Q: What chemical problem does this site on KstR2, an HTH-type transcriptional repressor from Myxococcales, pose for a 79-residue minibinder?

Target: MRVDELARDVGISKRTLYEQFRTKEDMARKALARRLERLRGGVDRLVATGGDESDQLREVMLLICRVYAKAQPAFHQDLESTPSLTELVAASRRDSFSKIEAVIRSGIDNGRFRADLDPRLVQRSLVAAVEGVLRPEILAEDGVTLDHAFQAILDLILNGLSRPV

Starting binder: GDDDDDDDDEELEDEIDDLEEEFSKKYGDVNPMDIFLAVYAFREIMEKLGRSPKDTVRILRKIEADEELFRALVDLVNR

Predicted structure:
Amino acid sequence: MRVDELARDVGISKRTLYEQFRTKEDMARKALARRLERLRGGVDRLVATGGDESDQLREVMLLICRVYAKAQPAFHQDLESTPSLTELVAASRRDSFSKIEAVIRSGIDNGRFRADLDPRLVQRSLVAAVEGVLRPEILAEDGVTLDHAFQAILDLILNGLSRPV
Amino acid sequence: GDDDDDDDDEELEDEIDDLEEEFSKKYGDVNPMDIFLAVYAFREIMEKLGRSPKDTVRILRKIEADEELFRALVDLVNR
């Protein structure tokens, strides 16, 4: 009965509406892939815009964190049991980590960041700290919002990357 | 205008993603995966028909406000 109303709102037949809902695993894979491709495109646009590497790193990390935080509730339990989803996330993580490392390296090469730190180690440290913050149980225990804790970690890392004067 | 459509589309895509979270908060008894897939499938249908992200948001907001309509959408994911 209410499916008829959905079909009318969309402007198609009920039969056509049913045909759009595929197998759950196929829909999950395509839905996740769509979300992760938007992330990839957003990161690429932020990097291509250019400018201060400190600002680039901040904006890239904020975008990544926001996308994964919004996706986590949907995929928390099913991701562990579905290899095609796990592989999509792993590929997206590798791509994102590579771009974060590249921004850090660019900041070192351009003199914005101190040159005595390994860009890959900085990237790994930043990601590890952020992933620790994304755990809902930790945020609830500490009584802080995700945004607040994330900004504090970013500020700590970015200040550590700046040259001492 | 053409220029405005591109910027509006990205903001409306973000709003659709925010609606996912609103659905999960309002209907906490529903599996978040089912909500994610319902919104994805609805967005895909609207795109195939050439409907704008603005129309998609409008109808999703109607669905959010009507529990029976929302559950009908979610039931399509589980058919």

A: A binder must both cover nonpolar side chains and accommodate charged ones. The target's helices and loops present Leu6, Val10, Leu17, Phe21 and Phe75 alongside the basic Lys24, Arg34, Arg35 and Arg38. Every structure and binding effect here is computed, not measured. Each design is compared with the incumbent, the best so far.

Q: Is L37Q+L69H+L76K predicted to harm or help the complex?

A: To harm it greatly. No reliable pose emerges. In the starting binder, Leu37 lies against target Lys24, Met27 and Ala28, Leu69 against Arg2, Glu5 and Leu6, and Leu76 against Val3, Leu17, Tyr18 and Phe21. Polar replacements probably suit these largely greasy surfaces poorly, though no single swap can be blamed.

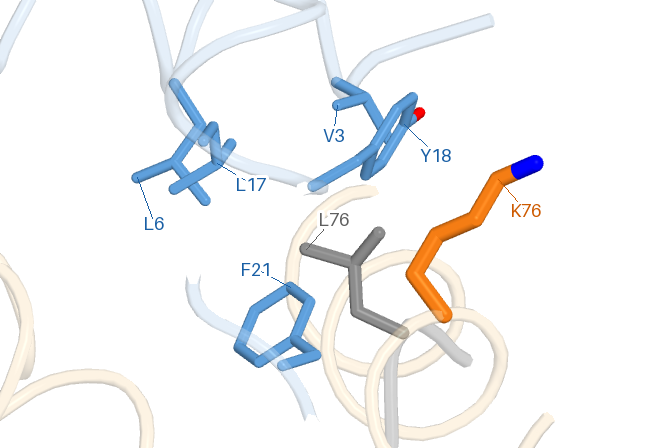
L76K beside target Val3, Leu17, Tyr18 and Phe21, with the old side chain gray, the new one orange and target residues blue. Each close-up shows one of several predicted models, with close polar atoms joined by dashes; the text follows the consensus of the predictions, so the two can differ.

Q: How does L69T alter the modelled interaction?

A: It leaves it about the same. In the binder's fourth helix, the smaller Thr69 only grazes target Arg2, Glu5 and Leu6, and binder Lys62 loses its salt bridge to Glu5. Close packing at position 69 seems dispensable.

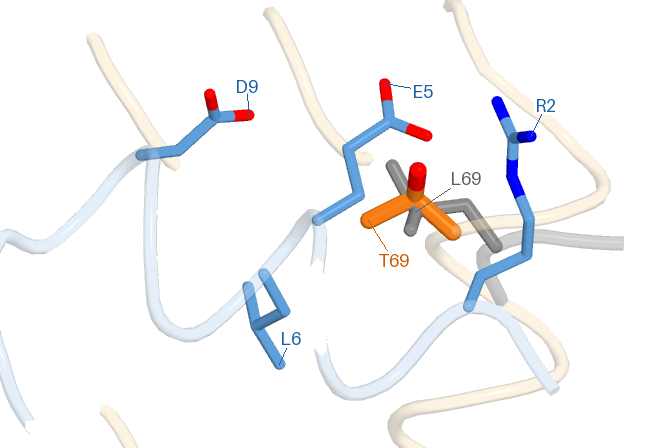
L69T near target Arg2, Glu5, Leu6 and Asp9.

Q: Briefly, how does F36R+E47R+K62L change predicted binding?

A: It erodes it severely, leaving no trustworthy pose. Binder Phe36 normally nestles among target Ala31, Leu32, Arg35, Ala74 and Phe75, while Glu47 pairs with target Arg34, and Lys62 with Glu5 and Asp9. The swaps remove that ring and those pairings and put positive charge near target arginines, any of which could hurt.

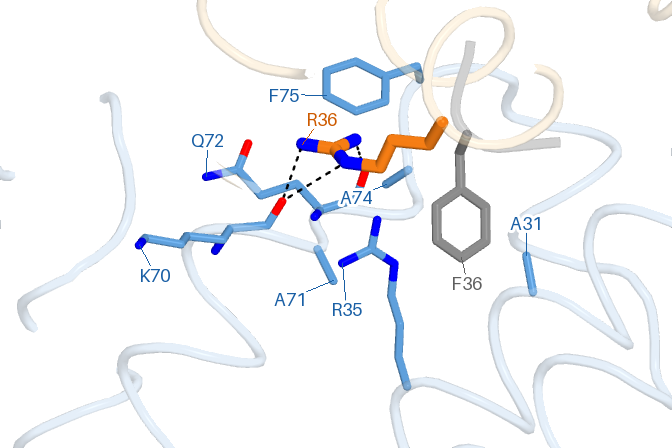
F36R amid target Ala31, Arg35, Ala74 and Phe75.

Q: My colleague thinks E20V+M33F+E47K is predicted to bind more poorly than the incumbent. Is that true?

A: No, predicted binding is comparable. Binder Phe33 keeps methionine's contacts with target Ala74 and Asp78, leaves Phe75 and reaches Thr82 and Leu85. Val20 gives up the salt bridge to target Arg35, and Lys47 faces target Arg34 with like charge instead of opposite. Gains and losses may cancel.

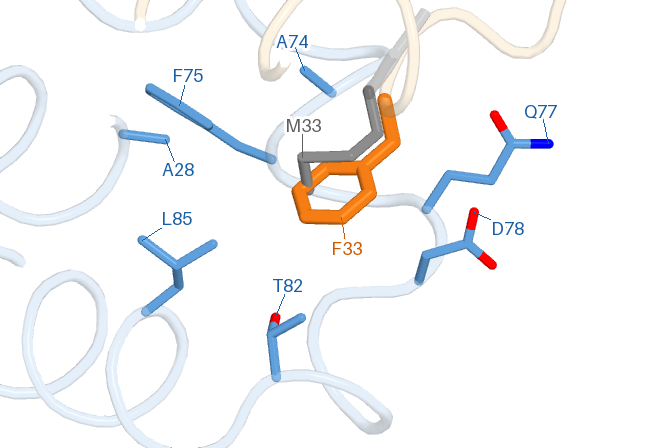
M33F near target Ala74, Phe75, Asp78, Thr82 and Leu85.

Q: Judge D18S+L37F+L76K: does predicted binding drop?

A: Yes, steeply, and no pose is dependable. Binder Asp18 had paired with target Lys70, and a ring may crowd the space Leu37 filled. L76K, which again sets a charge against the target's nonpolar patch around Phe21, is a suspect but is never tried alone.

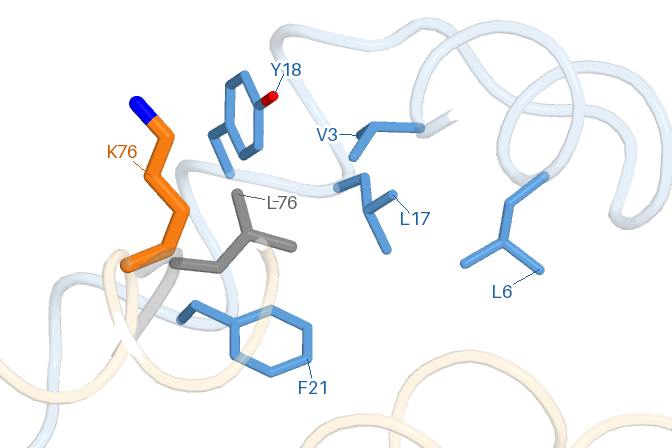
L76K facing target Val3, Leu6, Leu17, Tyr18 and Phe21.

Q: Is M33F alone expected to be harmful or helpful?

A: Helpful, and this design becomes the incumbent. Near the start of the binder's second helix, Met33 touched target Ala74, Phe75 and Asp78. Phe33 keeps Phe75 and Asp78 and trades Ala74 for Lys24 and Ala28. A broad, rigid ring plausibly fills the space between these target helices better. Its earlier companions, E20V and E47K, may together have masked the benefit.

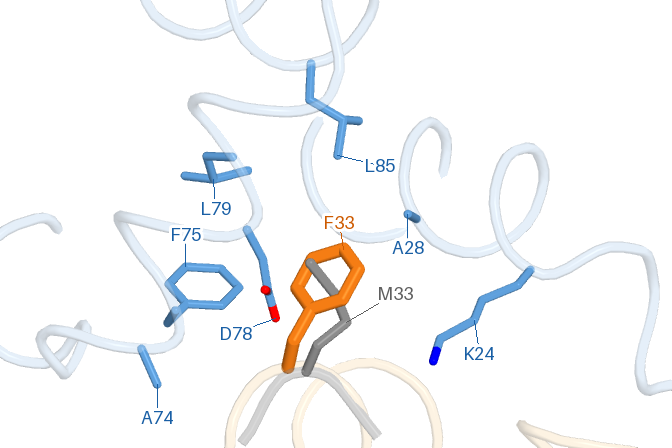
M33F among target Lys24, Ala28, Ala74, Phe75 and Asp78.

Q: What does E20I do to the computed interaction?

A: It leaves it essentially unaltered. Glu20, in the binder's first helix, formed a salt bridge with target Arg35, which Ile20 only brushes. That pairing appears expendable, perhaps because other binder acids still face the target's arginines.

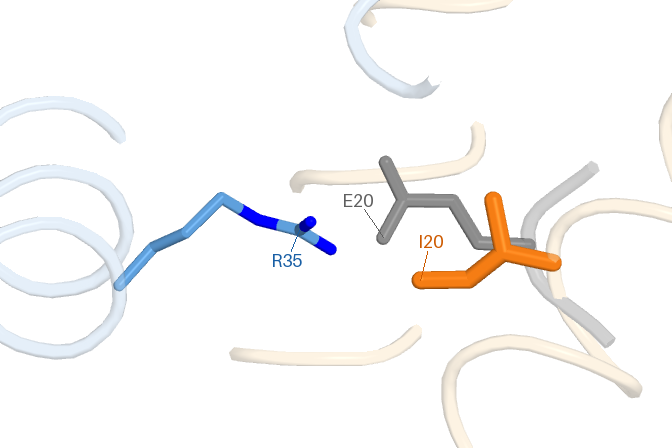
E20I next to target Arg35.

Q: How does F36M change predicted binding?

A: It erodes it. Binder Phe36 spans target Ala31, Leu32, Arg35 and Phe75, whereas Met36 retains only Phe75. Being nonpolar is apparently not enough here: the slimmer, flexible chain covers less than the ring.

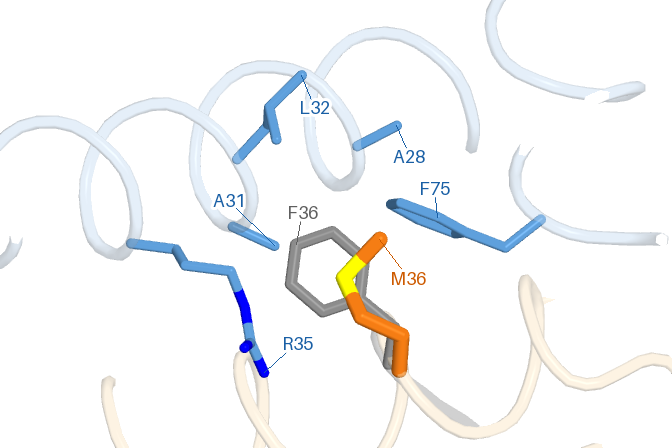
F36M beside target Ala31, Leu32, Arg35 and Phe75.

Q: Is my colleague right that L37I+R43Q binds more poorly than the incumbent in the predictions?

A: No, it is predicted to bind more strongly and becomes the incumbent, keeping Phe33. Binder Leu37 was touching target Lys24 and Ala28, and Ile37 adds Met27. Binder Arg43 held a positive charge close to target Arg34, whereas neutral Gln43 hydrogen-bonds to it. Better packing and relieved repulsion are both plausible, and the credit cannot be divided.

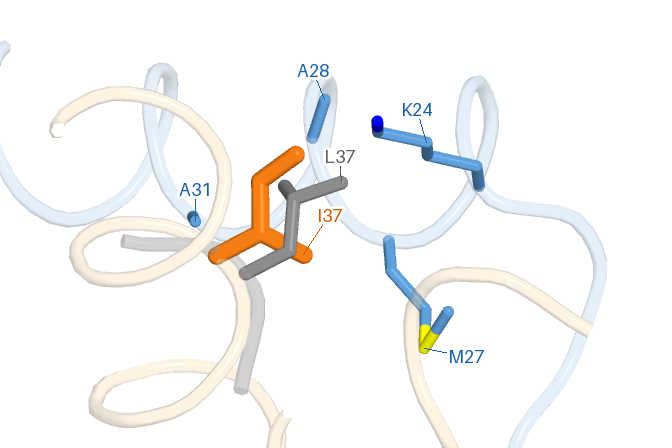
L37I against target Lys24, Met27, Ala28 and Ala31.

Q: Does modelled binding fall with D17E+E22Q?

A: No, it holds steady. Binder Asp17 paired with target Arg38, and the longer Glu17 also reaches Arg35. Position 22 makes no lasting target contact either way. The added pairing brings no clear benefit, perhaps because water competes for surface charges.

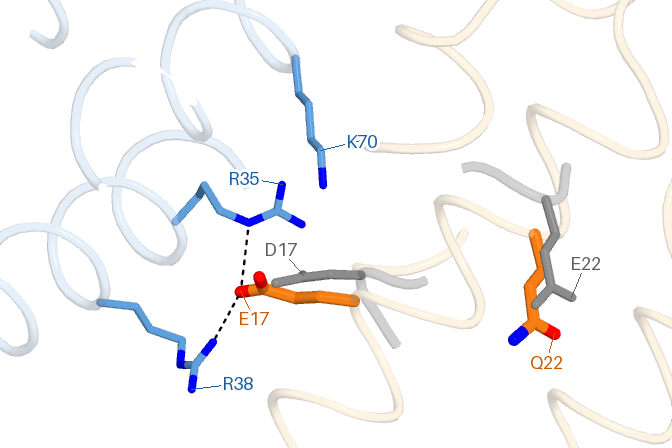
D17E and E22Q, shown with target Arg35, Arg38 and Lys70.

Q: Would S24P+A38R+A41V harm or help the predicted complex?

A: Harm it greatly. Binder position 24 stays clear of the target, and Val41 adds target Met27 to alanine's contact with Phe21. Binder Ala38 had no steady partner, but its arginine replacement presses against Phe21. Elsewhere, binder Asp14 and Asp17 lose their salt bridges to the target's own Arg38. This design alone cannot single out a cause.

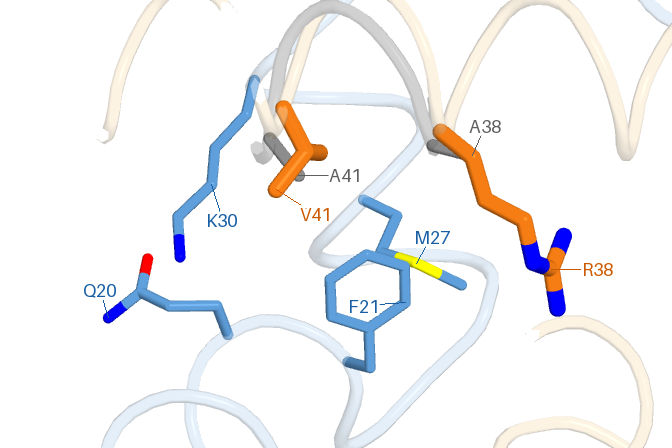
A41V and A38R near target Gln20, Phe21, Met27 and Lys30.

Q: How does A38R by itself alter the modelled interaction?

A: It diminishes it sharply, so this swap could account for the previous loss. The new arginine again meets target Phe21, while binder Glu20, Asn78 and Arg79 lose contacts with target Arg35, Lys24 and Tyr18, respectively. A long, charged side chain in alanine's small space probably disturbs how the binder sits.

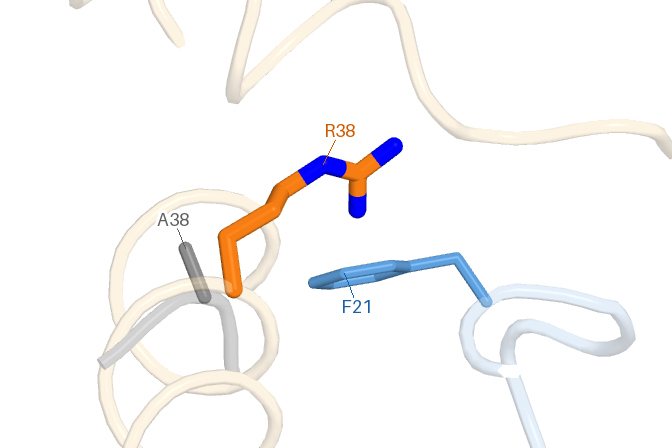
A38R beside target Phe21.

Q: And how does A38R+E68D change predicted binding?

A: It erodes it badly. Binder Asp68 preserves glutamate's packing and salt bridge with target Arg2. The arginine at binder position 38 still abuts target Phe21, and the links to target Arg35 and Lys24 vanish again. A38R is the likely cause, and shortening the acid offers no rescue.

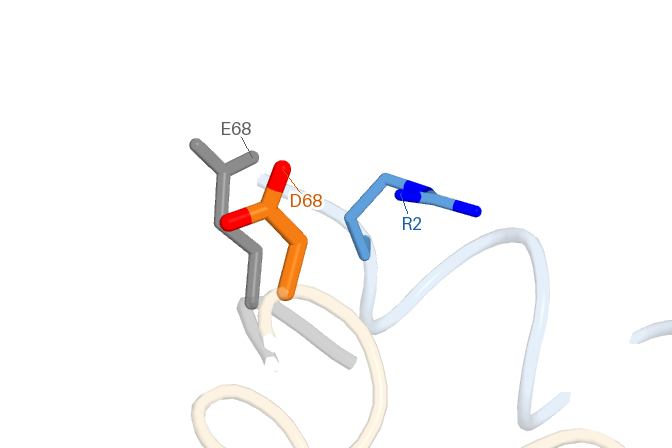
E68D next to target Arg2.

Q: My colleague expects E21D+I45M to bind more poorly than the incumbent. Do the predictions agree?

A: No, predicted binding is comparable. Binder Met45 keeps isoleucine's contacts with target Gln20 and Phe21 and extends to Val10 and Leu17. The shorter Asp21 scarcely reaches target Lys70, with which Glu21 formed a salt bridge. The effects may offset, or both may be small.

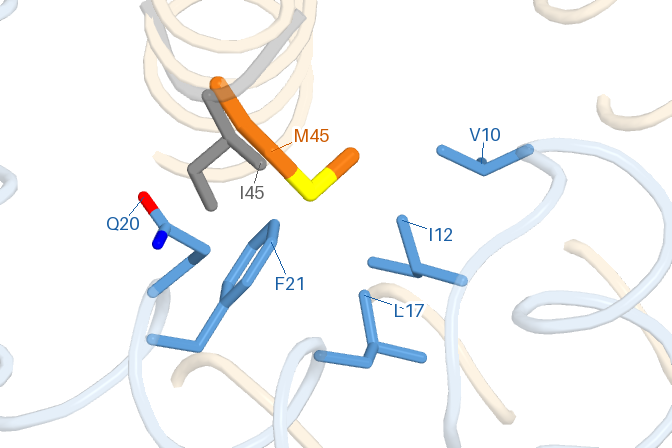
I45M among target Val10, Ile12, Leu17, Gln20 and Phe21.

Q: Judge S24P+A41V+I59Q: does predicted binding drop?

A: No, it climbs, and this design becomes the incumbent. Binder Ala41 touched only target Phe21, while Val41 also meets Gln20 and Met27. Pro24 skims target Gln72, Gln59 loosens isoleucine's contact with target Asp9, and binder Asp14 gains a salt bridge to target Arg66. Fuller packing by valine is a plausible contributor, but no swap is isolated. The result further implicates A38R in the earlier setback with S24P and A41V.

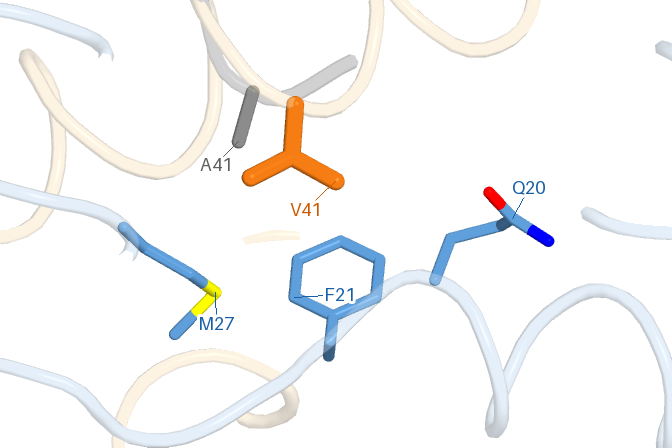
A41V against target Gln20, Phe21 and Met27.

Q: Which design is best overall?

A: That one, carrying S24P+M33F+L37I+A41V+R43Q+I59Q. It is predicted to bind far better than the start, with a confidently modelled interface.

Final binder: GDDDDDDDDEELEDEIDDLEEEFPKKYGDVNPFDIFIAVYVFQEIMEKLGRSPKDTVRQLRKIEADEELFRALVDLVNR

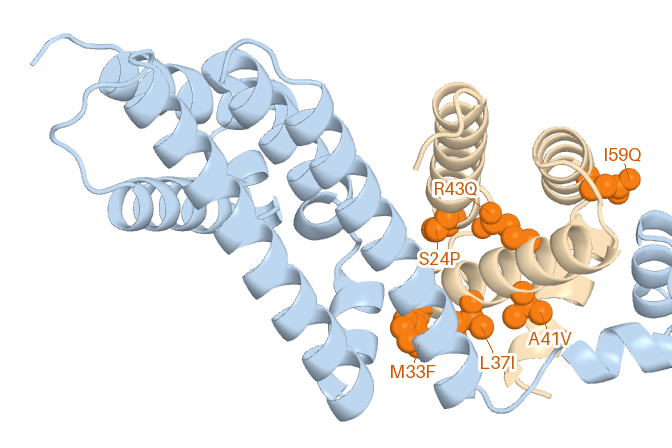
The whole final complex, with the target pale blue, the binder pale orange and side chains that differ from the start as orange spheres.

Q: What does this target want from a binder?

A: The predictions favor a well-fitted nonpolar face on the binder's second helix. The clearest evidence supports phenylalanine over methionine at both 33 and 36, near target Phe75. The branched Ile37 and Val41, against target Met27 and its neighbors, belong to improved designs, though neither is tested alone. Leu76, covering target Val3, Leu17, Tyr18 and Phe21, looks worth keeping.

Around that core, the favored binder sets acids at 10, 13, 14, 17, 44 and 47 toward the target's arginines, chiefly Arg34, Arg35 and Arg38, and has neutral glutamine instead of arginine at 43. Binder positions 20 and 69 tolerate some change.

The predictions argue most firmly against arginine at binder position 38, where small alanine serves despite making no steady contact. On evidence from combined swaps only, they also discourage charged or polar side chains at 36, 37 and 76. Extra contacts alone are no guarantee: the fit and chemistry of the nonpolar core appear to matter more.